The target is ribonuclease H from Bartonella tribocorum: MASQQKVVEIYTDGACSGNPGVGGWGAILRWNGHERELYGGNAHTTNNQMELMAAICALKALKEPCLVDLYTDSVYVRNGISKWIEGWKKNNWRTASKSPVKNMELWQTLEDACSCHAVRWHWVKGHAGHPENERADALARKAIAQYRENGRFPT

The starting binder is a nanobody: EVQLVESGGGLVQPGRSLTLSCAASGSISSIDVMGWYRQAPGKQRELVAAIANKGALYADSVKGRFTISRDNAKNSIYLQMNSLRPEDTALYYCARWDPSDGSLAYWGQGTQVTVSS

The predicted pose of the binder on its target:
Amino acid sequence: MASQQKVVEIYTDGACSGNPGVGGWGAILRWNGHERELYGGNAHTTNNQMELMAAICALKALKEPCLVDLYTDSVYVRNGISKWIEGWKKNNWRTASKSPVKNMELWQTLEDACSCHAVRWHWVKGHAGHPENERADALARKAIAQYRENGRFPT
Amino acid sequence: EVQLVESGGGLVQPGRSLTLSCAASGSISSIDVMGWYRQAPGKQRELVAAIANKGALYADSVKGRFTISRDNAKNSIYLQMNSLRPEDTALYYCARWDPSDGSLAYWGQGTQVTVSS
């Protein structure tokens, strides 16, 4: 019987009712047959910010350095991680037009959260055929619904 | 295209130390994840250690004995192996995961470590 390596699977999604508007994020963490659902949100945010928050909060929930397989359908997160972030750092977090990088603080927070773990990024094409990302989407929308009902997000 | 070249393997007595090196042909960014795997004859390849920009993780069998490190200026990672045991005997591979596709890894050819009296 093959022993399972200590790999944490993370599935994330963000949602927002407007741009900006009430938004939510969801994440599913899975390891060694166990599962944990996380979700939260912000009353005034964007979909891209919630996509970043989902990854940040899931990684920060890890209590020790882990090998992580992280799944997102966010093209924004994909482009930042795989293409933009090294150039932003070399240019002191400014664009070619000298404006600060949009969502700079969230990107810096994500990079810091990643720095403690061996994160392997998996870029999924939409939710169709990806049940865990559909569940993460449902968690993000649950956060929005709870805010609309109760005026607050989960702690 | 990234090519990985391991070095530093050899035959050592139990209790001794070795340092493995892995040089990458391309630059290693702060988001790249690299690591060491090993495969003993007749066994599955297993993770030994992985390193991100700051954090490192280790297989339980090597915690406290092995240390992974990286030097981005030299495009290299290292594995310091202390208190070597016969069960550490294996072919050791350097690996790097592709930041645009985490299912894709680049592997070195491997360097043999043999721990025997």

Residues are numbered sequentially along each chain, not by an antibody scheme. All structures and outcomes here are computed, and none is measured experimentally.

The site spans helices, strands and loops. The nanobody's CDR1 meets the target's helical I81, I85, E86 and E111 and its strand residues A118 and V119. CDR2 lies against target S115, C66 and L67, while CDR3 reaches target R120 and W121.

The first mutant, V33Y/P99I, is predicted to bind far more weakly than the start. Binder V33 originally rests on target A118 and V119, and binder P99 grazes target S82 and W121. The mutant cannot be placed reliably, so its contacts offer no explanation, and the start remains the working design.

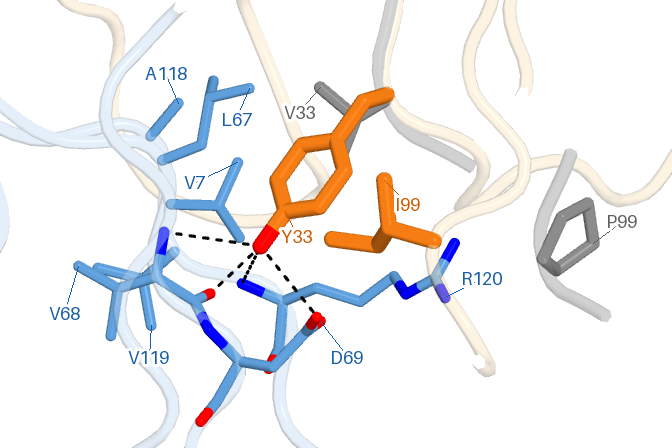
V33Y/P99I is shown near target L67, A118, V119 and R120, with the old binder laid onto the new pose, old side chains gray, new ones orange and target residues blue. Each close-up shows one of several predicted models, with close polar atoms joined by dashes; some don't hold up in repeat predictions, and the text doesn't count them.

I31F/G55A improves predicted binding and becomes the working design. In CDR1, phenylalanine keeps isoleucine's contacts with target I81 and I85 and extends to E111 and C114, plausibly filling the space between the helices better. In CDR2, alanine retains the backbone hydrogen bond to target S115 and adds packing against C116. Either substitution could contribute.

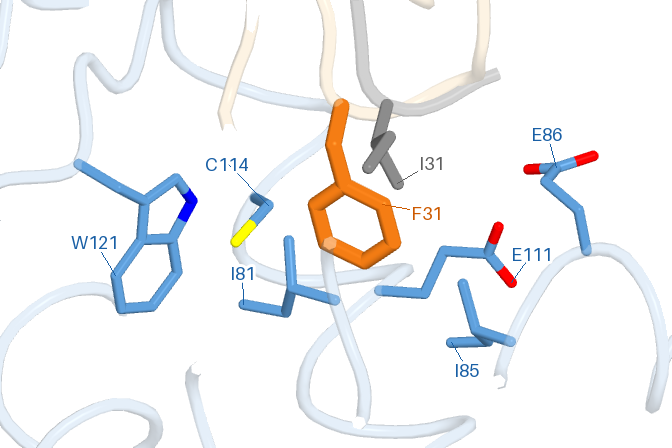
I31F is shown among target I81, I85, E111 and C114.

G102R is expected to hurt slightly and is dropped. The CDR3 glycine skims target W121 and W123, and arginine, despite its length, only brushes W123. Nearby, binder P99 loses its backbone hydrogen bond to target W123, suggesting a disturbed loop.

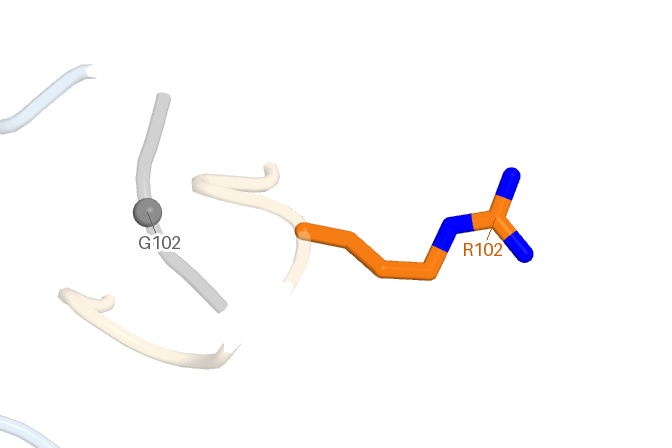
G102R is shown with the old binder laid onto the new pose and no target residue close enough to draw.

W97Y leaves predicted binding essentially unchanged. Either CDR3 ring lies against target R120, and tyrosine also touches W121 and hydrogen-bonds to its backbone. Losses elsewhere, including the bond from binder A55 to target S115, may offset this. Tryptophan stays.

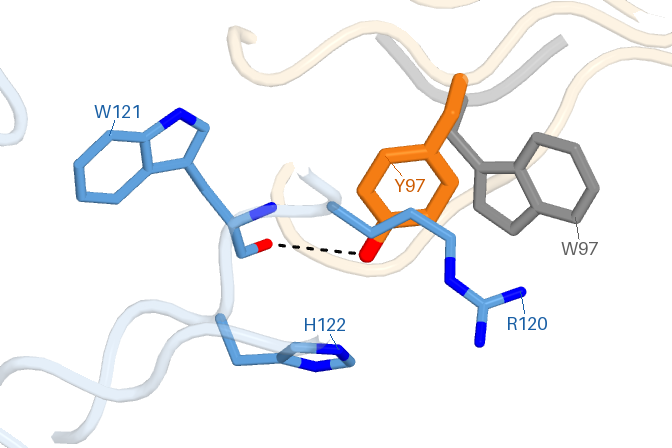
W97Y is shown beside target R120, W121 and H122.

L57V is slightly superior by the score and is carried forward. The smaller CDR2 side chain covers the same target residues, P65, C66 and L67, while binder framework residue Y37 gains a hydrogen bond to target R120. Valine may let the surrounding surfaces settle together.

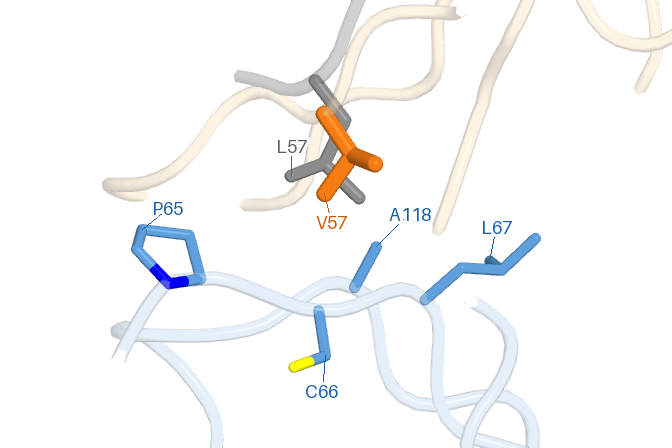
L57V is shown against target P65, C66 and L67.

V33M/V57F has a large negative predicted effect and is discarded. Methionine keeps target A118 but trades V119 for L67 and R120, while phenylalanine leaves target L67 and picks up Q5, H117 and A118. The whole binder shifts, suggesting that the added bulk does not fit the previous arrangement.

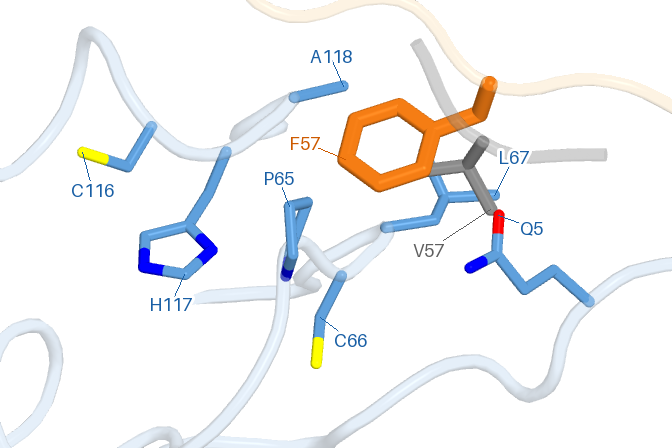
V57F is shown near target Q5, P65, C66, H117 and A118.

With S103N, predicted binding is about the same, so serine stays. This CDR3 position exchanges packing and a hydrogen bond at target H122 for packing on W121 and a bond to its backbone, apparently an even trade.

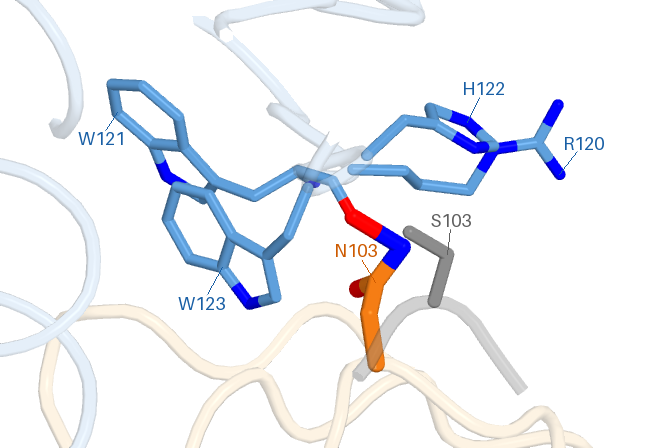
S103N is shown alongside target R120 through W123.

F31I is predicted to bind slightly more weakly and is not kept. Phenylalanine spans target I81, I85, E111 and C114, whereas isoleucine here holds only I81. This lone reversal isolates a modest advantage for the ring, probably from its broader surface.

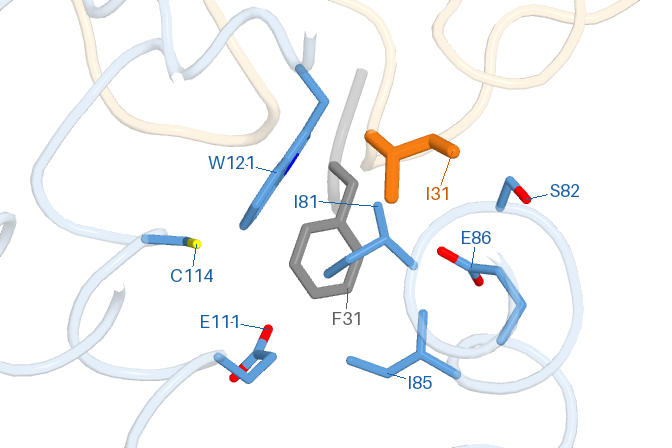
F31I is shown among target I81, I85, E111 and C114.

S29N/S103Q reduces predicted binding and is set aside. Binder position 29, in CDR1, still leans on target E86, but glutamine at 103 loses serine's hydrogen bond to target H122 and scarcely reaches that residue. Bonds from binder S30 to target E111 and from binder A55 to target S115 also disappear, so the cost may be spread across the loops.

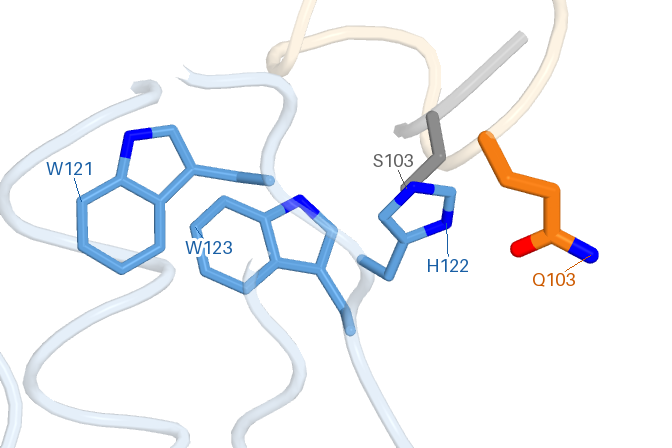
S103Q is shown near target W121, H122 and W123.

D32N/K54R is neutral by the score and is not adopted. Binder position 32 has no stable target contact in either form. At 54, arginine preserves lysine's positive charge and salt bridge to target D112, and still hydrogen-bonds to S115, consistent with a conservative exchange.

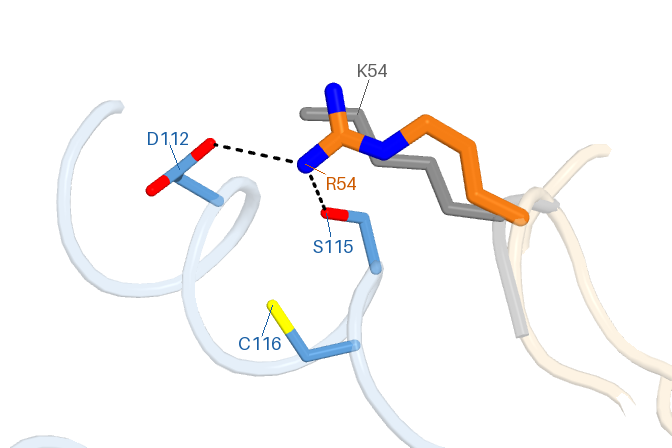
K54R is shown with target D112, S115 and C116.

N53K makes no appreciable difference to predicted binding. The CDR2 asparagine only grazes target S115, and lysine brings a positive charge near target K89. Like charges repel, but a flexible, solvated side chain may soften the penalty. Asparagine is retained.

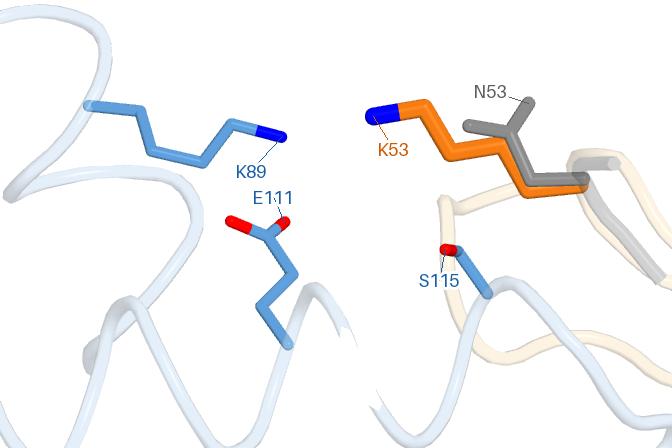
N53K is shown near target K89, E111 and S115.

F31L/A55S is slightly inferior by the score and is dropped. Leucine only skims the target I81, I85, E111 and C114 surface that phenylalanine presses against. Serine keeps alanine's packing on target P65 and C116, but bonds to the backbone of C116 instead of S115. Either change could account for the small cost.

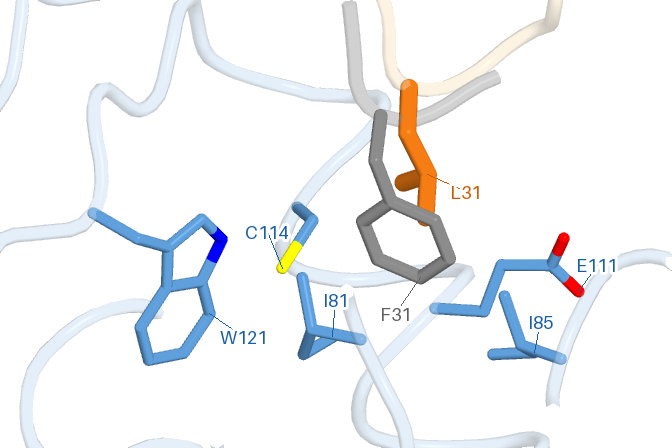
F31L is shown among target I81, I85, E111 and C114.

F31N is expected to hurt, and phenylalanine stays. Asparagine gives up the packing around target I81 and I85 for a hydrogen bond to E86, and the binder moves. A small polar amide seems a poor replacement for a ring on this largely nonpolar patch.

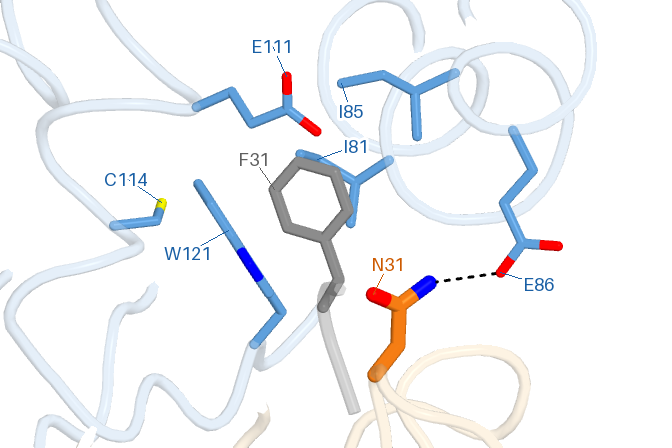
F31N is shown with target I81, I85, E86 and E111.

Predicted binding holds level with N53R, which is not kept. Arginine turns asparagine's glancing contact with target S115 into firmer packing, but binder A55 loses its backbone bond to the same residue. The two effects may cancel.

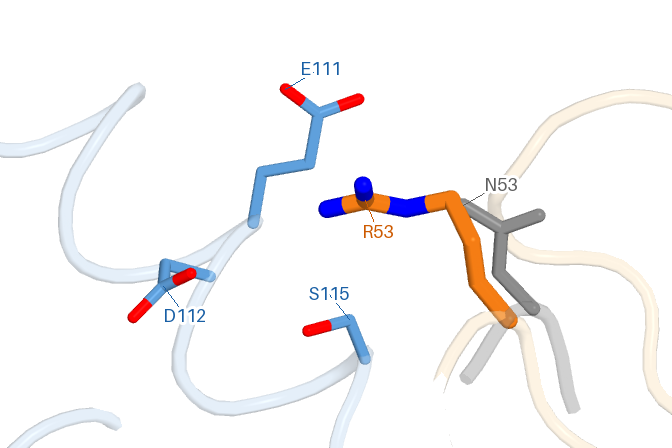
N53R is shown beside target E111, D112 and S115.

S103P/L104D is predicted to bind more tightly and becomes the working design. Proline stays against target H122 without serine's hydrogen bond, and binder position 104 makes no lasting contact before or after. The contacts do not explain the gain. Proline might stiffen CDR3, or aspartate might suit an exposed position better than leucine.

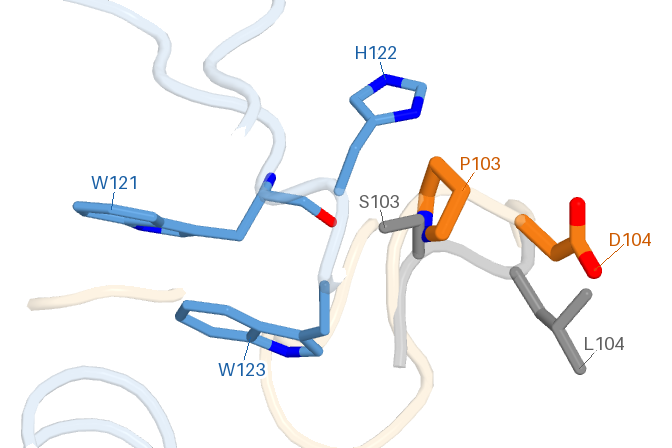
S103P/L104D is shown near target W121, H122 and W123.

F31N, made on this new background, sharply reduces predicted binding and is rejected. Asparagine now hydrogen-bonds to the backbone of target I81, but the ring's packing on target I81, I85, E111 and C114 is gone and the binder shifts again. As before, a polar bond appears unable to repay the lost packing.

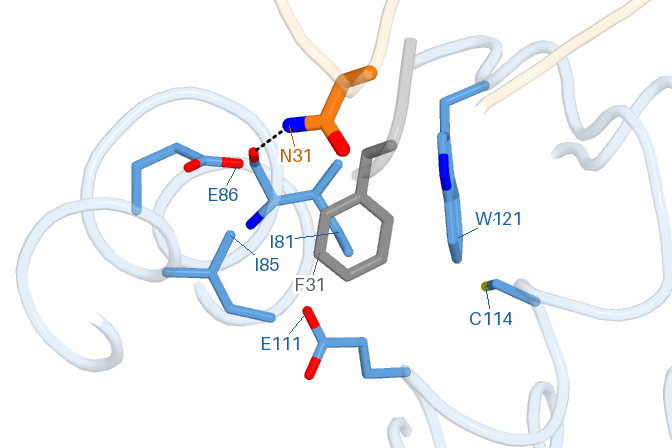
F31N is shown among target I81, I85, E111 and C114.

A52G has a slightly positive predicted effect and is kept. The CDR2 alanine lightly touches target C114, S115, H117 and A118, and glycine grazes only H117 and A118. Binder V33 gains packing on target R120 and binder A55 on target H117, although binder K54 loses its salt bridge to target D112 and its backbone bond to S115. Removing the methyl group may let neighboring residues settle closer.

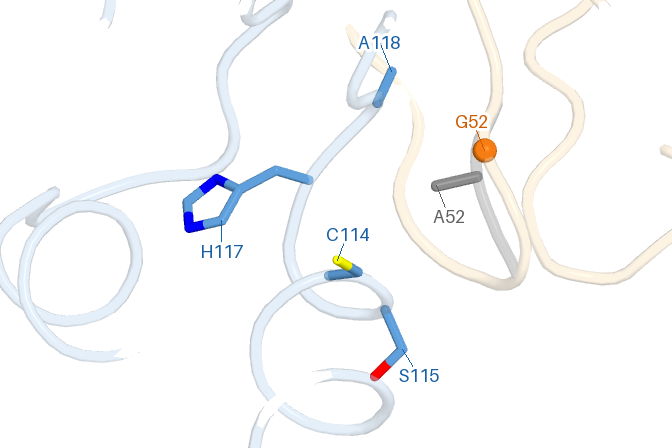
A52G is shown beside target C114, S115, H117 and A118.

The best design overall carries I31F/A52G/G55A/L57V/S103P/L104D. Its interface is modelled with confidence, and it is far superior to the start by the score.

Its sequence is: EVQLVESGGGLVQPGRSLTLSCAASGSISSFDVMGWYRQAPGKQRELVAAIGNKAAVYADSVKGRFTISRDNAKNSIYLQMNSLRPEDTALYYCARWDPSDGPDAYWGQGTQVTVSS

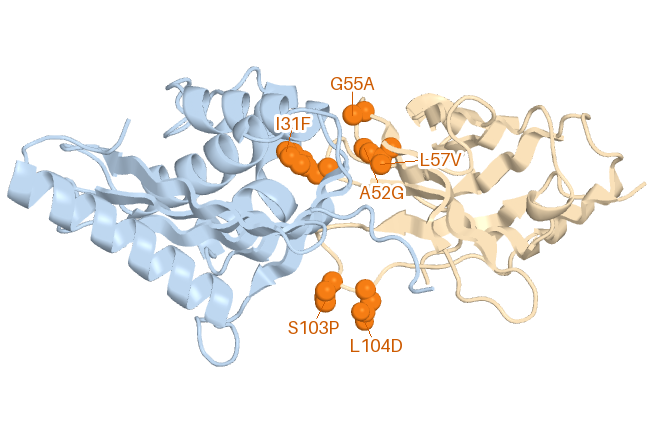
The final complex is shown with the target pale blue, the binder pale orange and side chains that differ from the start as orange spheres.

For this target, the predictions favor a broad hydrophobic side chain at binder position 31, against target I81, I85, E111 and C114. Phenylalanine is the best of those tried, with binder S30 hydrogen-bonding to target E111 beside it. They also favor compact residues across CDR2: glycine at 52, alanine at 55 with its backbone bonded to target S115, and valine at 57 over target P65, C66 and L67.

Along the target's strand from A118 to W123, the favored binder packs V33 and an aromatic residue at 97 against target R120, which also takes a hydrogen bond from binder Y37. Binder P99 lies on target W121, and binder P103, tested only together with D104, lies on target H122.

The predictions argue most strongly against asparagine at binder position 31 and the bulkier pairs V33Y/P99I and V33M/V57F. They also disfavor S29N/S103Q and, mildly, arginine at 102, while added positive charge at 53 brings no expected benefit.